A Binder for a Greasy, Lysine-Dotted Helical Face

The site considered here sets two chemical problems at once. Its helices present phenylalanines, tyrosines and aliphatic side chains, which favor broad nonpolar contact, but lysines and histidines are scattered among them, and nearby loops offer polar backbone groups. A binder must bury the greasy surface without leaving the charges and hydrogen-bonding groups unanswered. The target is a DUF3291 domain-containing protein, and the binder is a nanobody. All structures and binding outcomes described here were computed by a structure prediction model; none was measured in an assay.

Target sequence: MNKFHLAQVNIAKMLGSFNDPVMKPFFDNVERMNAIADSSPGFVWRLKDEDKEEATHLFKEDNLIINLSVWESPKDLFNYTYHSGHIEVFKRKKEWFSKLKMLHMAFWYIPEHTKPSIKEAHNRLMYINAYGETPYAFNFKNIFSAEDALDYKPITQ

Starting binder sequence: EVQLVESGGGLVQPGGSLRLSCAASGVTFSDYAMGWFRQAPGKGREFVATHSISNNRGRTNYADSVKGRFTISRDNAGNSVYLQMNSLRAEDTAVYYCLFDPNPSRGIFFSEYYWGQGTQVTVSS

Backbone model:
């Protein structure tokens, strides 16, 4: 009986604009990966209409891709991640992305039937970059439970 | 070059036990995820278990179908992960694959992951 779901954010900075023809194969891959996610066990929700001005303001980066989604559990996200075929994007990443000087991914627990915001995602990414994996913000290196998150007291900033 | 070597598969009767091993070499030893998937004949690969690599709190996650029967563990010194399989059933028959992601914190687009060649587990009377 889960009262919590797992939110996930993954970011990347494109070398060019969203309209650059060189980006089309990347967006085709994202469409394929999203279709896999939609049919994956434990998928709950993903962000479809990001506010690009808010994203640019929060992250201080132009041309930022933000993938924000919600899953029922860490194991569901793990299963999707390694069935998504993201290796095809990895093989061609130099065509599409520049290097960001930060960790690009964070997971955190949210109450069931809620949706994370880009602002919350930014806060969780900043936290994992400052403190490493904690129950407040983590990744597959250190998987925490919802109980761990309930017991954890984040460092205030 | 990353190399994954799985071992420990075999033929076993229902109710029996097997211990699978997966050793990784050829990688830098920071920020990695490891786990087990399996593939039954005519089916796609299915998640079995994952273990956090961090030495802080070690967390395991299991598919519902194997909870209470399978235990994942790891040996940080050898970059190895193990799957202890107890109370085996016919439906556990599959090729078991080790998964290794050496950089899971980089994000989905910047992470390269690897599969082993698989080890056959057959549960039959």
């Amino acid at each position: 009986m889960n009262k919590f779901h797992l939110a996930q954010v993954n970011i990347a900075k494109m070398l060019g604009s969203f309209n650059d023809p060189v980006m089309k194969p990347f967006f085709d891959n994202v469409e394929r990966m999203n279709a896999i996610a939609d049919s994956s066990p434990g998928f709950v929700w993903r962000l479809k209409d990001e506010d690009k001005e808010e994203a640019t303001h929060l992250f201080k980066e132009d041309n930022l891709i933000i993938n924000l989604s919600v899953w029922e559990s860490p194991k569901d996200l793990f299963n999707y991640t390694y069935h998504s075929g993201h290796i095809e994007v990895f093989k061609r990443k130099k065509e599409w992305f520049s290097k960001l000087k930060m960790l690009h991914m964070a997971f955190w627990y949210i109450p069931e039937h809620t949706k994370p915001s880009i602002k919350e995602a930014h806060n969780r990414l900043m936290y994992i970059n400052a403190y490493g994996e904690t129950p407040y913000a983590f990744n597959f290196k250190n998987i925490f439970s919802a109980e761990d998150a309930l017991d954890y007291k984040p460092i205030t900033q | 070059e990353v190399q994954l070597v799985e071992s420990g598969g075999g033929l076993v009767q229902p109710g029996g036990s097997l211990r699978l091993s997966c050793a990784a070499s050829g990688v830098t030893f920071s920020d990695y995820a490891m786990g087990w998937f399996r593939q039954a004949p005519g089916k796609g690969r299915e998640f079995v278990a994952t273990h956090s690599i961090s030495n802080n709190r070690g967390r395991t996650n299991y598919a519902d179908s194997v909870k209470g029967r399978f235990t994942i563990s790891r040996d940080n010194a050898g970059n190895s992960v193990y799957l202890q399989m107890n109370s085996l059933r016919a439906e556990d028959t599959a090729v078991y694959y080790c998964l290794f992601d050496p950089n899971p914190s980089r994000g989905i687009f910047f992470s390269e992951y690897y599969w082993g060649q698989g080890t056959q587990v057959t549960v039959s009377s």

Residues are numbered sequentially along each chain, not by an antibody scheme. The starting design was the first template. Each design below was compared with the template of the moment, and replaced it only if predicted to bind better.

After Asp31Ala in CDR1 and Asp101Glu in CDR3, the binder was predicted to bind far more loosely than the template. Asp31 had formed a salt bridge with target Lys141, and Asp101 a hydrogen bond with target Tyr82. The model found no reliable placement for either new residue. Alanine cannot replace the lost charge, which may have contributed, but glutamate keeps it, and the pair cannot be separated. The starting design remained the template.

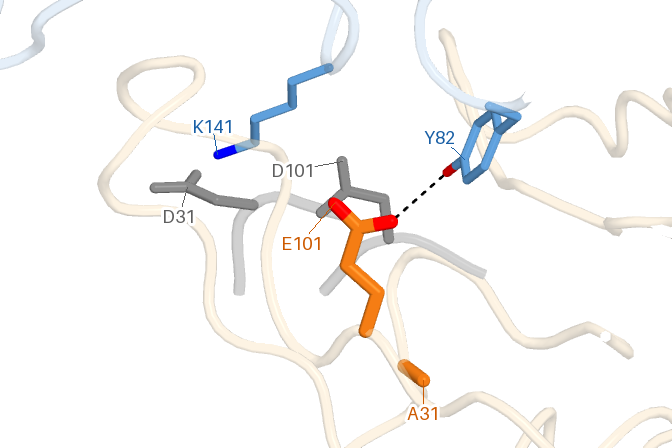
Asp31Ala and Asp101Glu near target residues Tyr82 and Lys141, with the old side chains gray, the new ones orange and the target blue. Dashes in these pictures mark polar contacts in a single prediction; only those that persist from model to model count as bonds in the text.

Against the target, the Arg59Tyr/Leu99Ile variant was predicted to perform far worse than the template. In CDR2, Arg59 had rested against target Ile143 and paired with the acidic Asp148; in CDR3, Leu99 had nestled against Phe78 and Tyr82. Neither replacement was placed with confidence. Tyrosine lacks the positive charge that answered Asp148, a plausible part of the loss, though the share due to isoleucine is unknown. The template was unchanged.

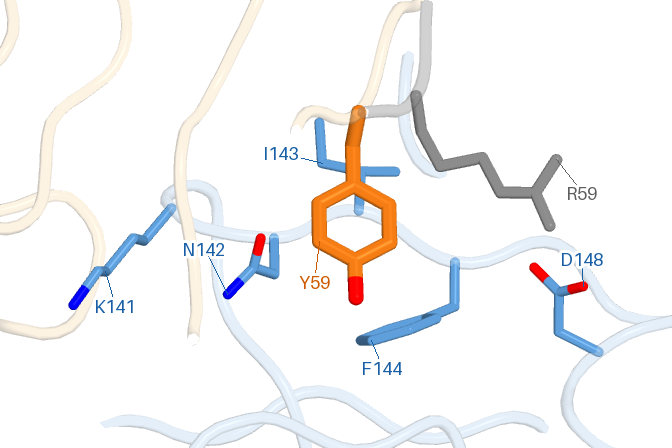
Arg59Tyr, laid onto the earlier design's pose, near target residues Lys141, Asn142, Ile143, Phe144 and Asp148.

For Thr50Arg in CDR2 with Glu112Leu in CDR3, the model output indicated severely impaired binding to the target. Thr50 had touched target Phe78, and Glu112 had lain against Phe90. Neither new side chain had a dependable position. Arginine brought a charge to an aromatic neighborhood while leucine removed one elsewhere, so either change could have hurt. The starting design stayed in place.

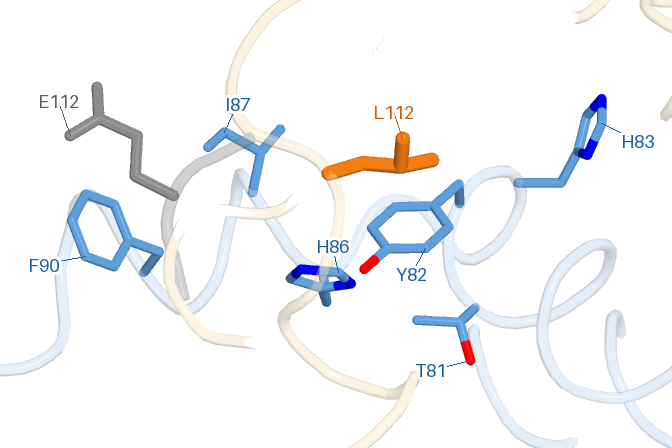
Glu112Leu, laid onto the earlier design's pose, near target residues Thr81, Tyr82, His83, His86, Ile87 and Phe90.

After Tyr32Phe in CDR1 and Pro104Gln in CDR3, the binder was expected to bind far more loosely. Tyr32 had made no steady contact with the target, whereas Pro104 had covered Phe140 and Lys141. The model could not place either new residue reliably. Exchanging nonpolar proline for polar glutamine may have weakened that cover, but the design does not isolate it. The template again carried over unaltered.

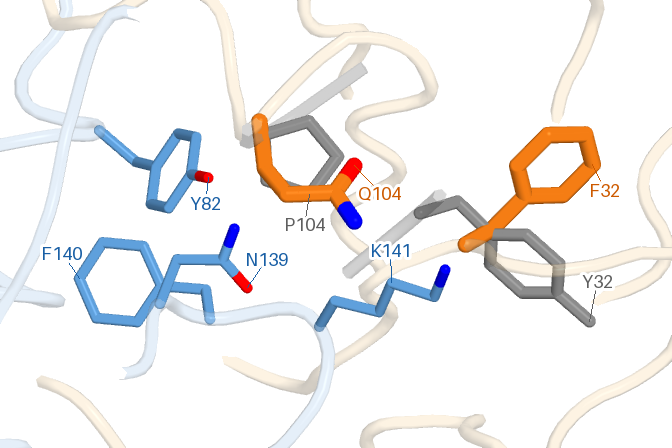
Tyr32Phe and Pro104Gln near target residues Tyr82, Asn139, Phe140 and Lys141.

Against the target, the Thr50Trp variant was predicted to perform better than the template. The small CDR2 threonine had reached only Phe78; tryptophan lay against Phe78, Tyr82 and Phe140. Nearby, Asn56 gained a hydrogen bond to the backbone of target Ile143, while Leu99 lost its contact with Phe78. A large aromatic side chain probably suited this aromatic cluster. As the only mutation made, Thr50Trp earned the predicted gain, and it was carried forward in the new template.

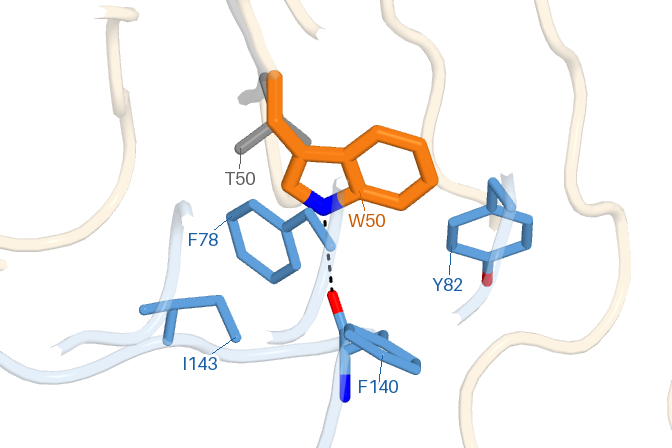
Thr50Trp near target residues Phe78, Tyr82, Phe140 and Ile143.

For Leu99Phe/Ser105Thr, both in CDR3, the model output pointed to severely impaired binding. Phe99 still lay against target Tyr82, as Leu99 had, and Thr105 made firmer contact with Asn139 and Lys141 than serine, which had only grazed its surroundings. Elsewhere, Trp50 moved off Tyr82 and onto Ile143. The bulkier phenylalanine may have disturbed its neighbors, but the contacts do not account for so large a loss. The Thr50Trp design remained the template.

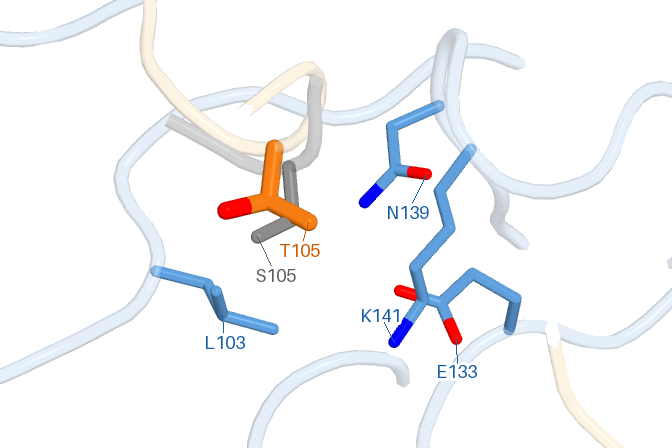
Ser105Thr near target residues Leu103, Glu133, Asn139 and Lys141.

After Ala33Glu in CDR1 and Gly58His in CDR2, the binder was predicted to bind far more loosely. Ala33 had lightly brushed target Phe140, and Gly58 had skimmed Ile143, Phe144, Ser145 and Asp148. Neither replacement settled into a trustworthy position. Placing a negative charge beside nonpolar surface is a likely cost of glutamate, though histidine may have contributed as well. The template did not change.

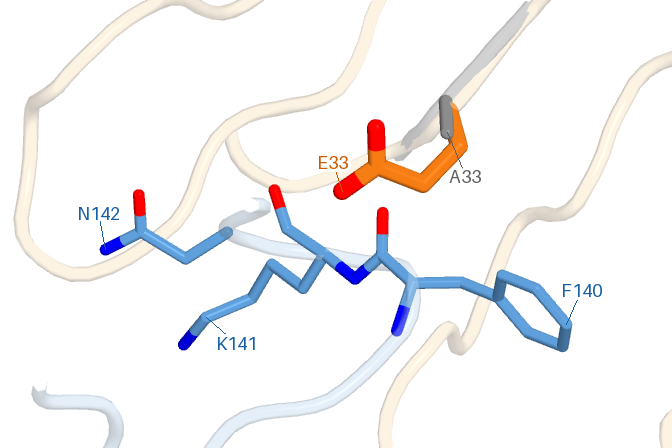
Ala33Glu, laid onto the earlier design's pose, near target residues Phe140, Lys141 and Asn142.

Against the target, the Ile108Trp/Phe109Pro variant was predicted to perform better than the template. In CDR3, Ile108 had touched Asn10, Thr81 and His86; Trp108 covered Asn10, Phe26, Ile65, Asn67 and His86. Phe109 had sat against Phe26, Asn67 and Val89, while Pro109 met Ala12 and Phe97. Tryptophan seemingly took over some of the nonpolar surface that phenylalanine gave up. The two mutations were not separated, and both joined Thr50Trp in the template.

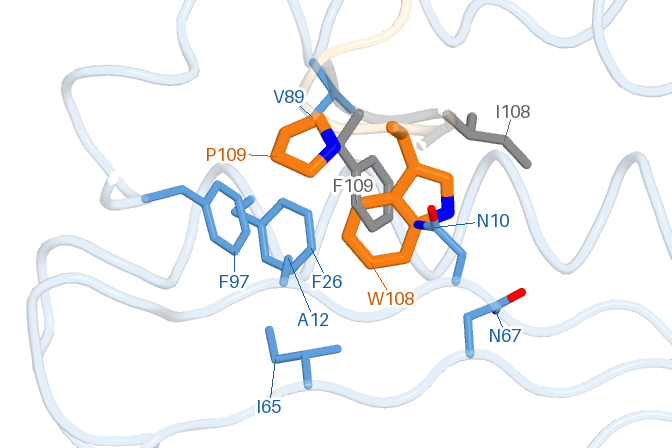
Ile108Trp and Phe109Pro near target residues Asn10, Ala12, Phe26, Ile65, Asn67, Val89 and Phe97.

For Ser105Gly/Tyr113Leu in CDR3, the model output indicated severely impaired binding to the target. Gly105 gained backbone hydrogen bonding with target His104. Tyr113 had lain against Tyr82 and Ile87 while its side chain hydrogen-bonded to the backbone of His86 and Ile87; Leu113 touched Tyr82 and Phe90 without any hydrogen bond. Losing the tyrosine's polar group is a plausible cause, although glycine changed at the same time. The template stood.

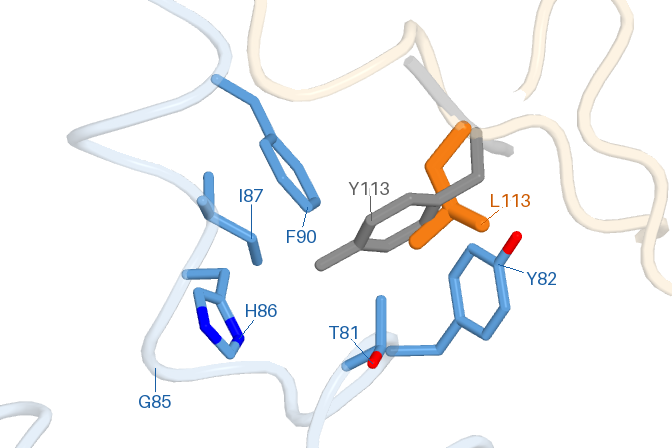
Tyr113Leu near target residues Thr81, Tyr82, Gly85, His86, Ile87 and Phe90.

After Asp101Tyr and Phe110Gln, both in CDR3, the binder was expected to bind far more loosely. Asp101 had again held a hydrogen bond with target Tyr82, and Phe110 had rested against Lys93, Leu100 and His104. The model gave no dependable position for either replacement. The design removed a negative charge and an aromatic ring together, so the loss cannot be assigned to one of them. The earlier template was retained.

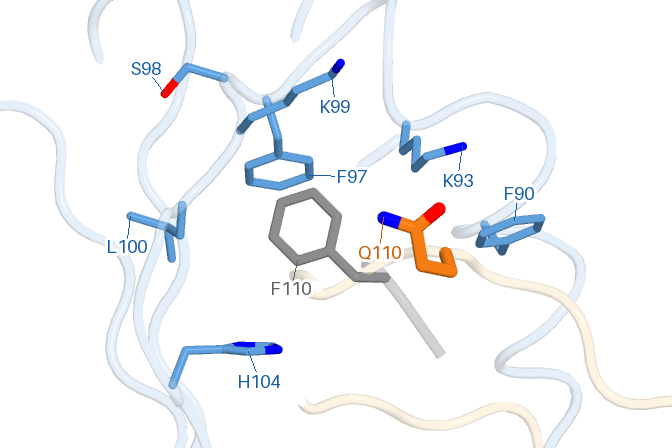
Phe110Gln, laid onto the earlier design's pose, near target residues Phe90, Lys93, Phe97, Ser98, Lys99, Leu100 and His104.

Against the target, the Ser105Gln variant was predicted to perform about on par with the template. Ser105, in CDR3, had made only glancing contact with Leu103, Met105, Asn139 and Lys141. Glutamine lay more firmly against Leu103, Asn139 and Lys141, and Trp108 also gained contact with Val30 and Val89. The longer polar side chain was evidently tolerated, but its extra contacts brought no clear predicted benefit. Serine stayed in the template.

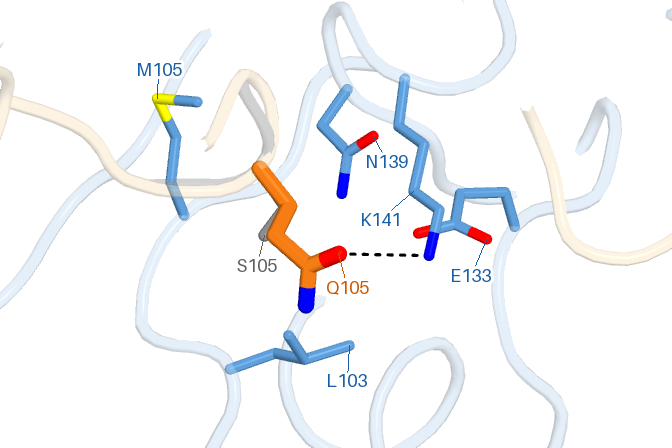
Ser105Gln near target residues Leu103, Met105, Glu133, Asn139 and Lys141.

For Ile53Gln in CDR2, the model output suggested impaired binding to the target. Ile53 had merely grazed target Lys141, whereas Gln53 made fuller contact with it. Arg59 also gained a salt bridge with Asp148 and contact with Phe144. By contact alone this looks like an improvement, so the listed interactions do not explain the predicted loss. Isoleucine was kept in the template.

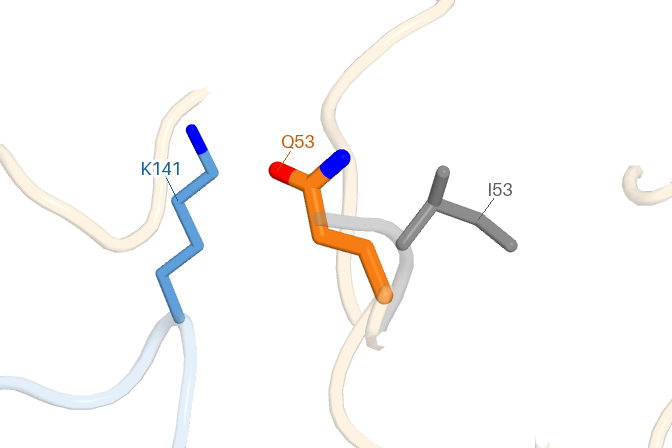
Ile53Gln near target residue Lys141.

After Ser105Leu and Tyr113Val in CDR3, the binder was predicted to bind far more loosely. Ser105 had made only light contacts, while Tyr113 had combined contact with target Tyr82 and Ile87 with side-chain hydrogen bonds to the backbone of His86 and Ile87. Neither new residue was confidently placed. Valine has no polar group to make such bonds, a likely contribution, but leucine at 105 was not tested alone. The template was unaffected.

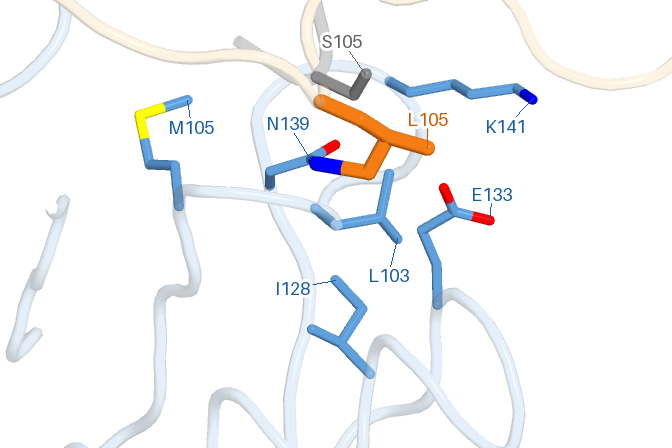
Ser105Leu near target residues Leu103, Met105, Ile128, Glu133, Asn139 and Lys141.

Against the target, the Ala33Leu/Arg59Gln variant was predicted to perform better than the template. Ala33 in CDR1 had made no steady contact; Leu33 reached target Phe78. Arg59 in CDR2 had hydrogen-bonded with Asn142, while Gln59 touched Asn142 and Ile143 and hydrogen-bonded to the backbone of Ile143. Added nonpolar contact and a retained polar partner plausibly helped, but the pair shares the credit. Both mutations were carried forward.

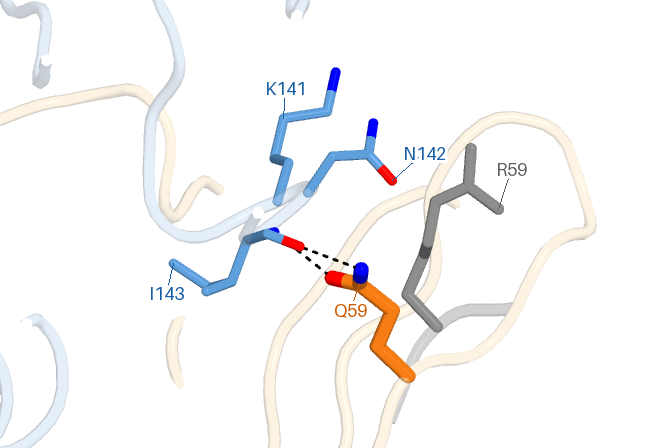
Arg59Gln near target residues Lys141, Asn142 and Ile143.

For Arg106Tyr in CDR3, the model output indicated impaired binding to the target. Arg106 had made slight contact with His104 and Met105; Tyr106 made equally slight contact with Lys99 and Met105. Around it, Pro104 lost contact with Phe140, the backbone of Gly107 lost its hydrogen bond to His104, and the side chain of Trp108 lost its bond to the backbone of His86. These neighboring losses probably outweighed a new hydrogen bond from Ser54 to Glu133. Arginine stayed.

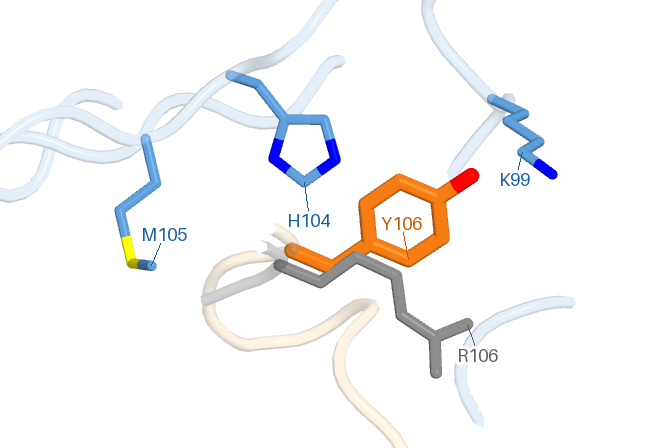
Arg106Tyr near target residues Lys99, His104 and Met105.

After Arg106Tyr and Glu112Asp in CDR3, the binder was compared with the same template and was predicted to bind more loosely. Tyr106 now lay against target Lys99 and Leu103, and Asp112 preserved the salt bridge that Glu112 had made with Lys93. Pro104 and Gly107 lost the same contacts as with Arg106Tyr alone. Since the acidic charge survived, the tyrosine may account for much of the loss, though aspartate's own effect remains unknown. Neither mutation was adopted.

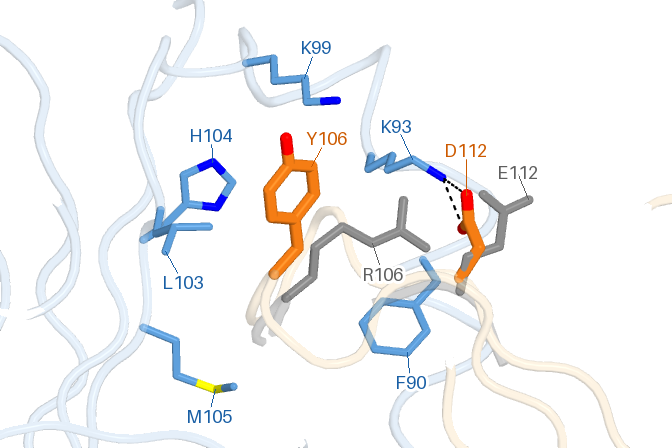
Arg106Tyr and Glu112Asp near target residues Phe90, Lys93, Lys99, Leu103, His104 and Met105.

Against the target, the Pro109Ala/Ser111Thr variant was predicted to perform far worse than the template. In CDR3, Pro109 had sat against Ala12 and Phe97; Ala109 met Phe90 and Phe97. Ser111 had grazed Phe90, and Thr111 grazed Lys93 instead. Trp108 lost its hydrogen bond to the backbone of His86 and its contact with Val30. Alanine is smaller and more flexible than proline, which may have unsettled the loop, but threonine cannot be excluded. The template held.

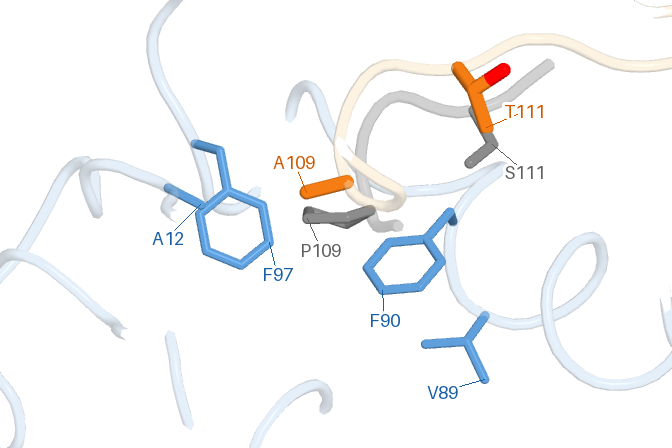
Pro109Ala and Ser111Thr near target residues Ala12, Val89, Phe90 and Phe97.

For Tyr113Leu alone in CDR3, the model output showed severely impaired binding to the target. Tyr113 had touched Tyr82, His86, Ile87 and Phe90, and its side chain had hydrogen-bonded to the backbone of Thr81 and His83. Leu113 retained only the contact with Tyr82, and Trp108 lost its hydrogen bond to the backbone of His86. Leucine is nonpolar and cannot replace tyrosine's hydrogen bonds, the likeliest reason for the loss. Tyrosine stayed in the template.

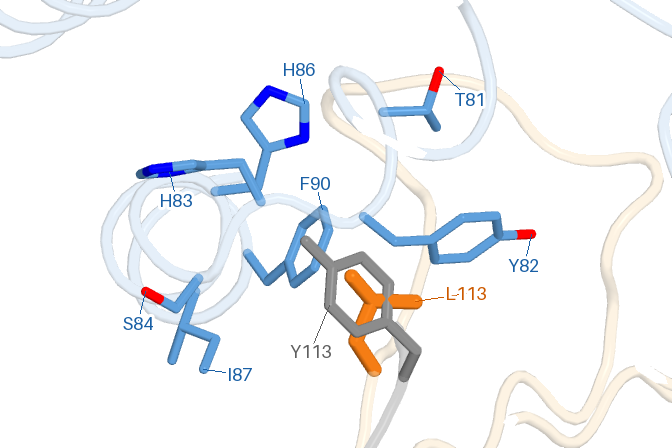
Tyr113Leu near target residues Thr81, Tyr82, His83, Ser84, His86, Ile87 and Phe90.

The best design overall was therefore the one carrying Ala33Leu, Thr50Trp, Arg59Gln, Ile108Trp and Phe109Pro. It was predicted to bind far better than the starting design.

Final binder sequence: EVQLVESGGGLVQPGGSLRLSCAASGVTFSDYLMGWFRQAPGKGREFVAWHSISNNRGQTNYADSVKGRFTISRDNAGNSVYLQMNSLRAEDTAVYYCLFDPNPSRGWPFSEYYWGQGTQVTVSS

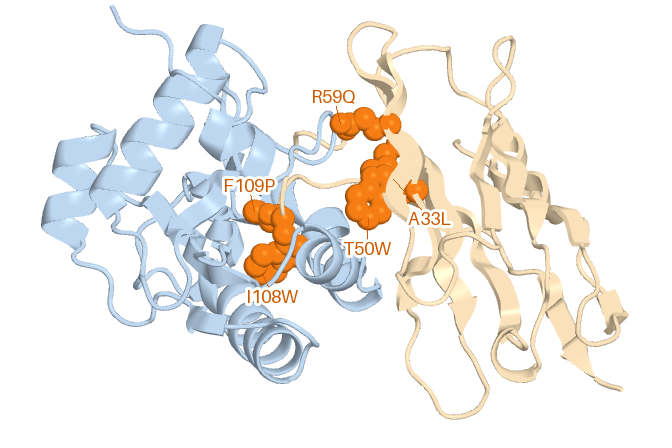
The whole final complex, with the target pale blue, the binder pale orange and the side chains that differ from the start shown as orange spheres.

What this target wants, according to the predictions, is a broad nonpolar surface edged with well-placed polar groups. The clearest lessons come from single mutations. Position 50 favored tryptophan over threonine, in keeping with its aromatic surroundings. Position 113 favored tyrosine, which joins aromatic contact to hydrogen bonding; leucine was predicted to do far worse there alone, as were both leucine and valine in pairs. Positions 53 and 106 favored isoleucine and arginine over glutamine and tyrosine, despite their light contacts. Position 105 accepted serine or glutamine about equally.

Other lessons are less certain because mutations came together. Tryptophan at 108 with proline at 109, and leucine at 33 with glutamine at 59, were favored as pairs. In the final model, Trp108 covers Phe26, Val30, Met33, His86 and Val89, while Leu33 meets Phe78. Leu99, Pro104 and Phe110 supply further nonpolar contact, and every design that replaced one of them was predicted to do far worse, always with a second change present.

The target's lysines call for acidic partners: Asp31 pairs with Lys141, Asp64 with Lys75 and Glu112 with Lys93. Asp101 serves differently, through its hydrogen bond with Tyr82. The predictions lean toward keeping Asp31, Asp101 and an acid at 112, though these were changed only in pairs, and Asp64 was never varied. They also advise caution about placing charge against the aromatic patch, trading Tyr113 for a purely greasy side chain, or assuming that a design with more contacts will be predicted to bind more tightly.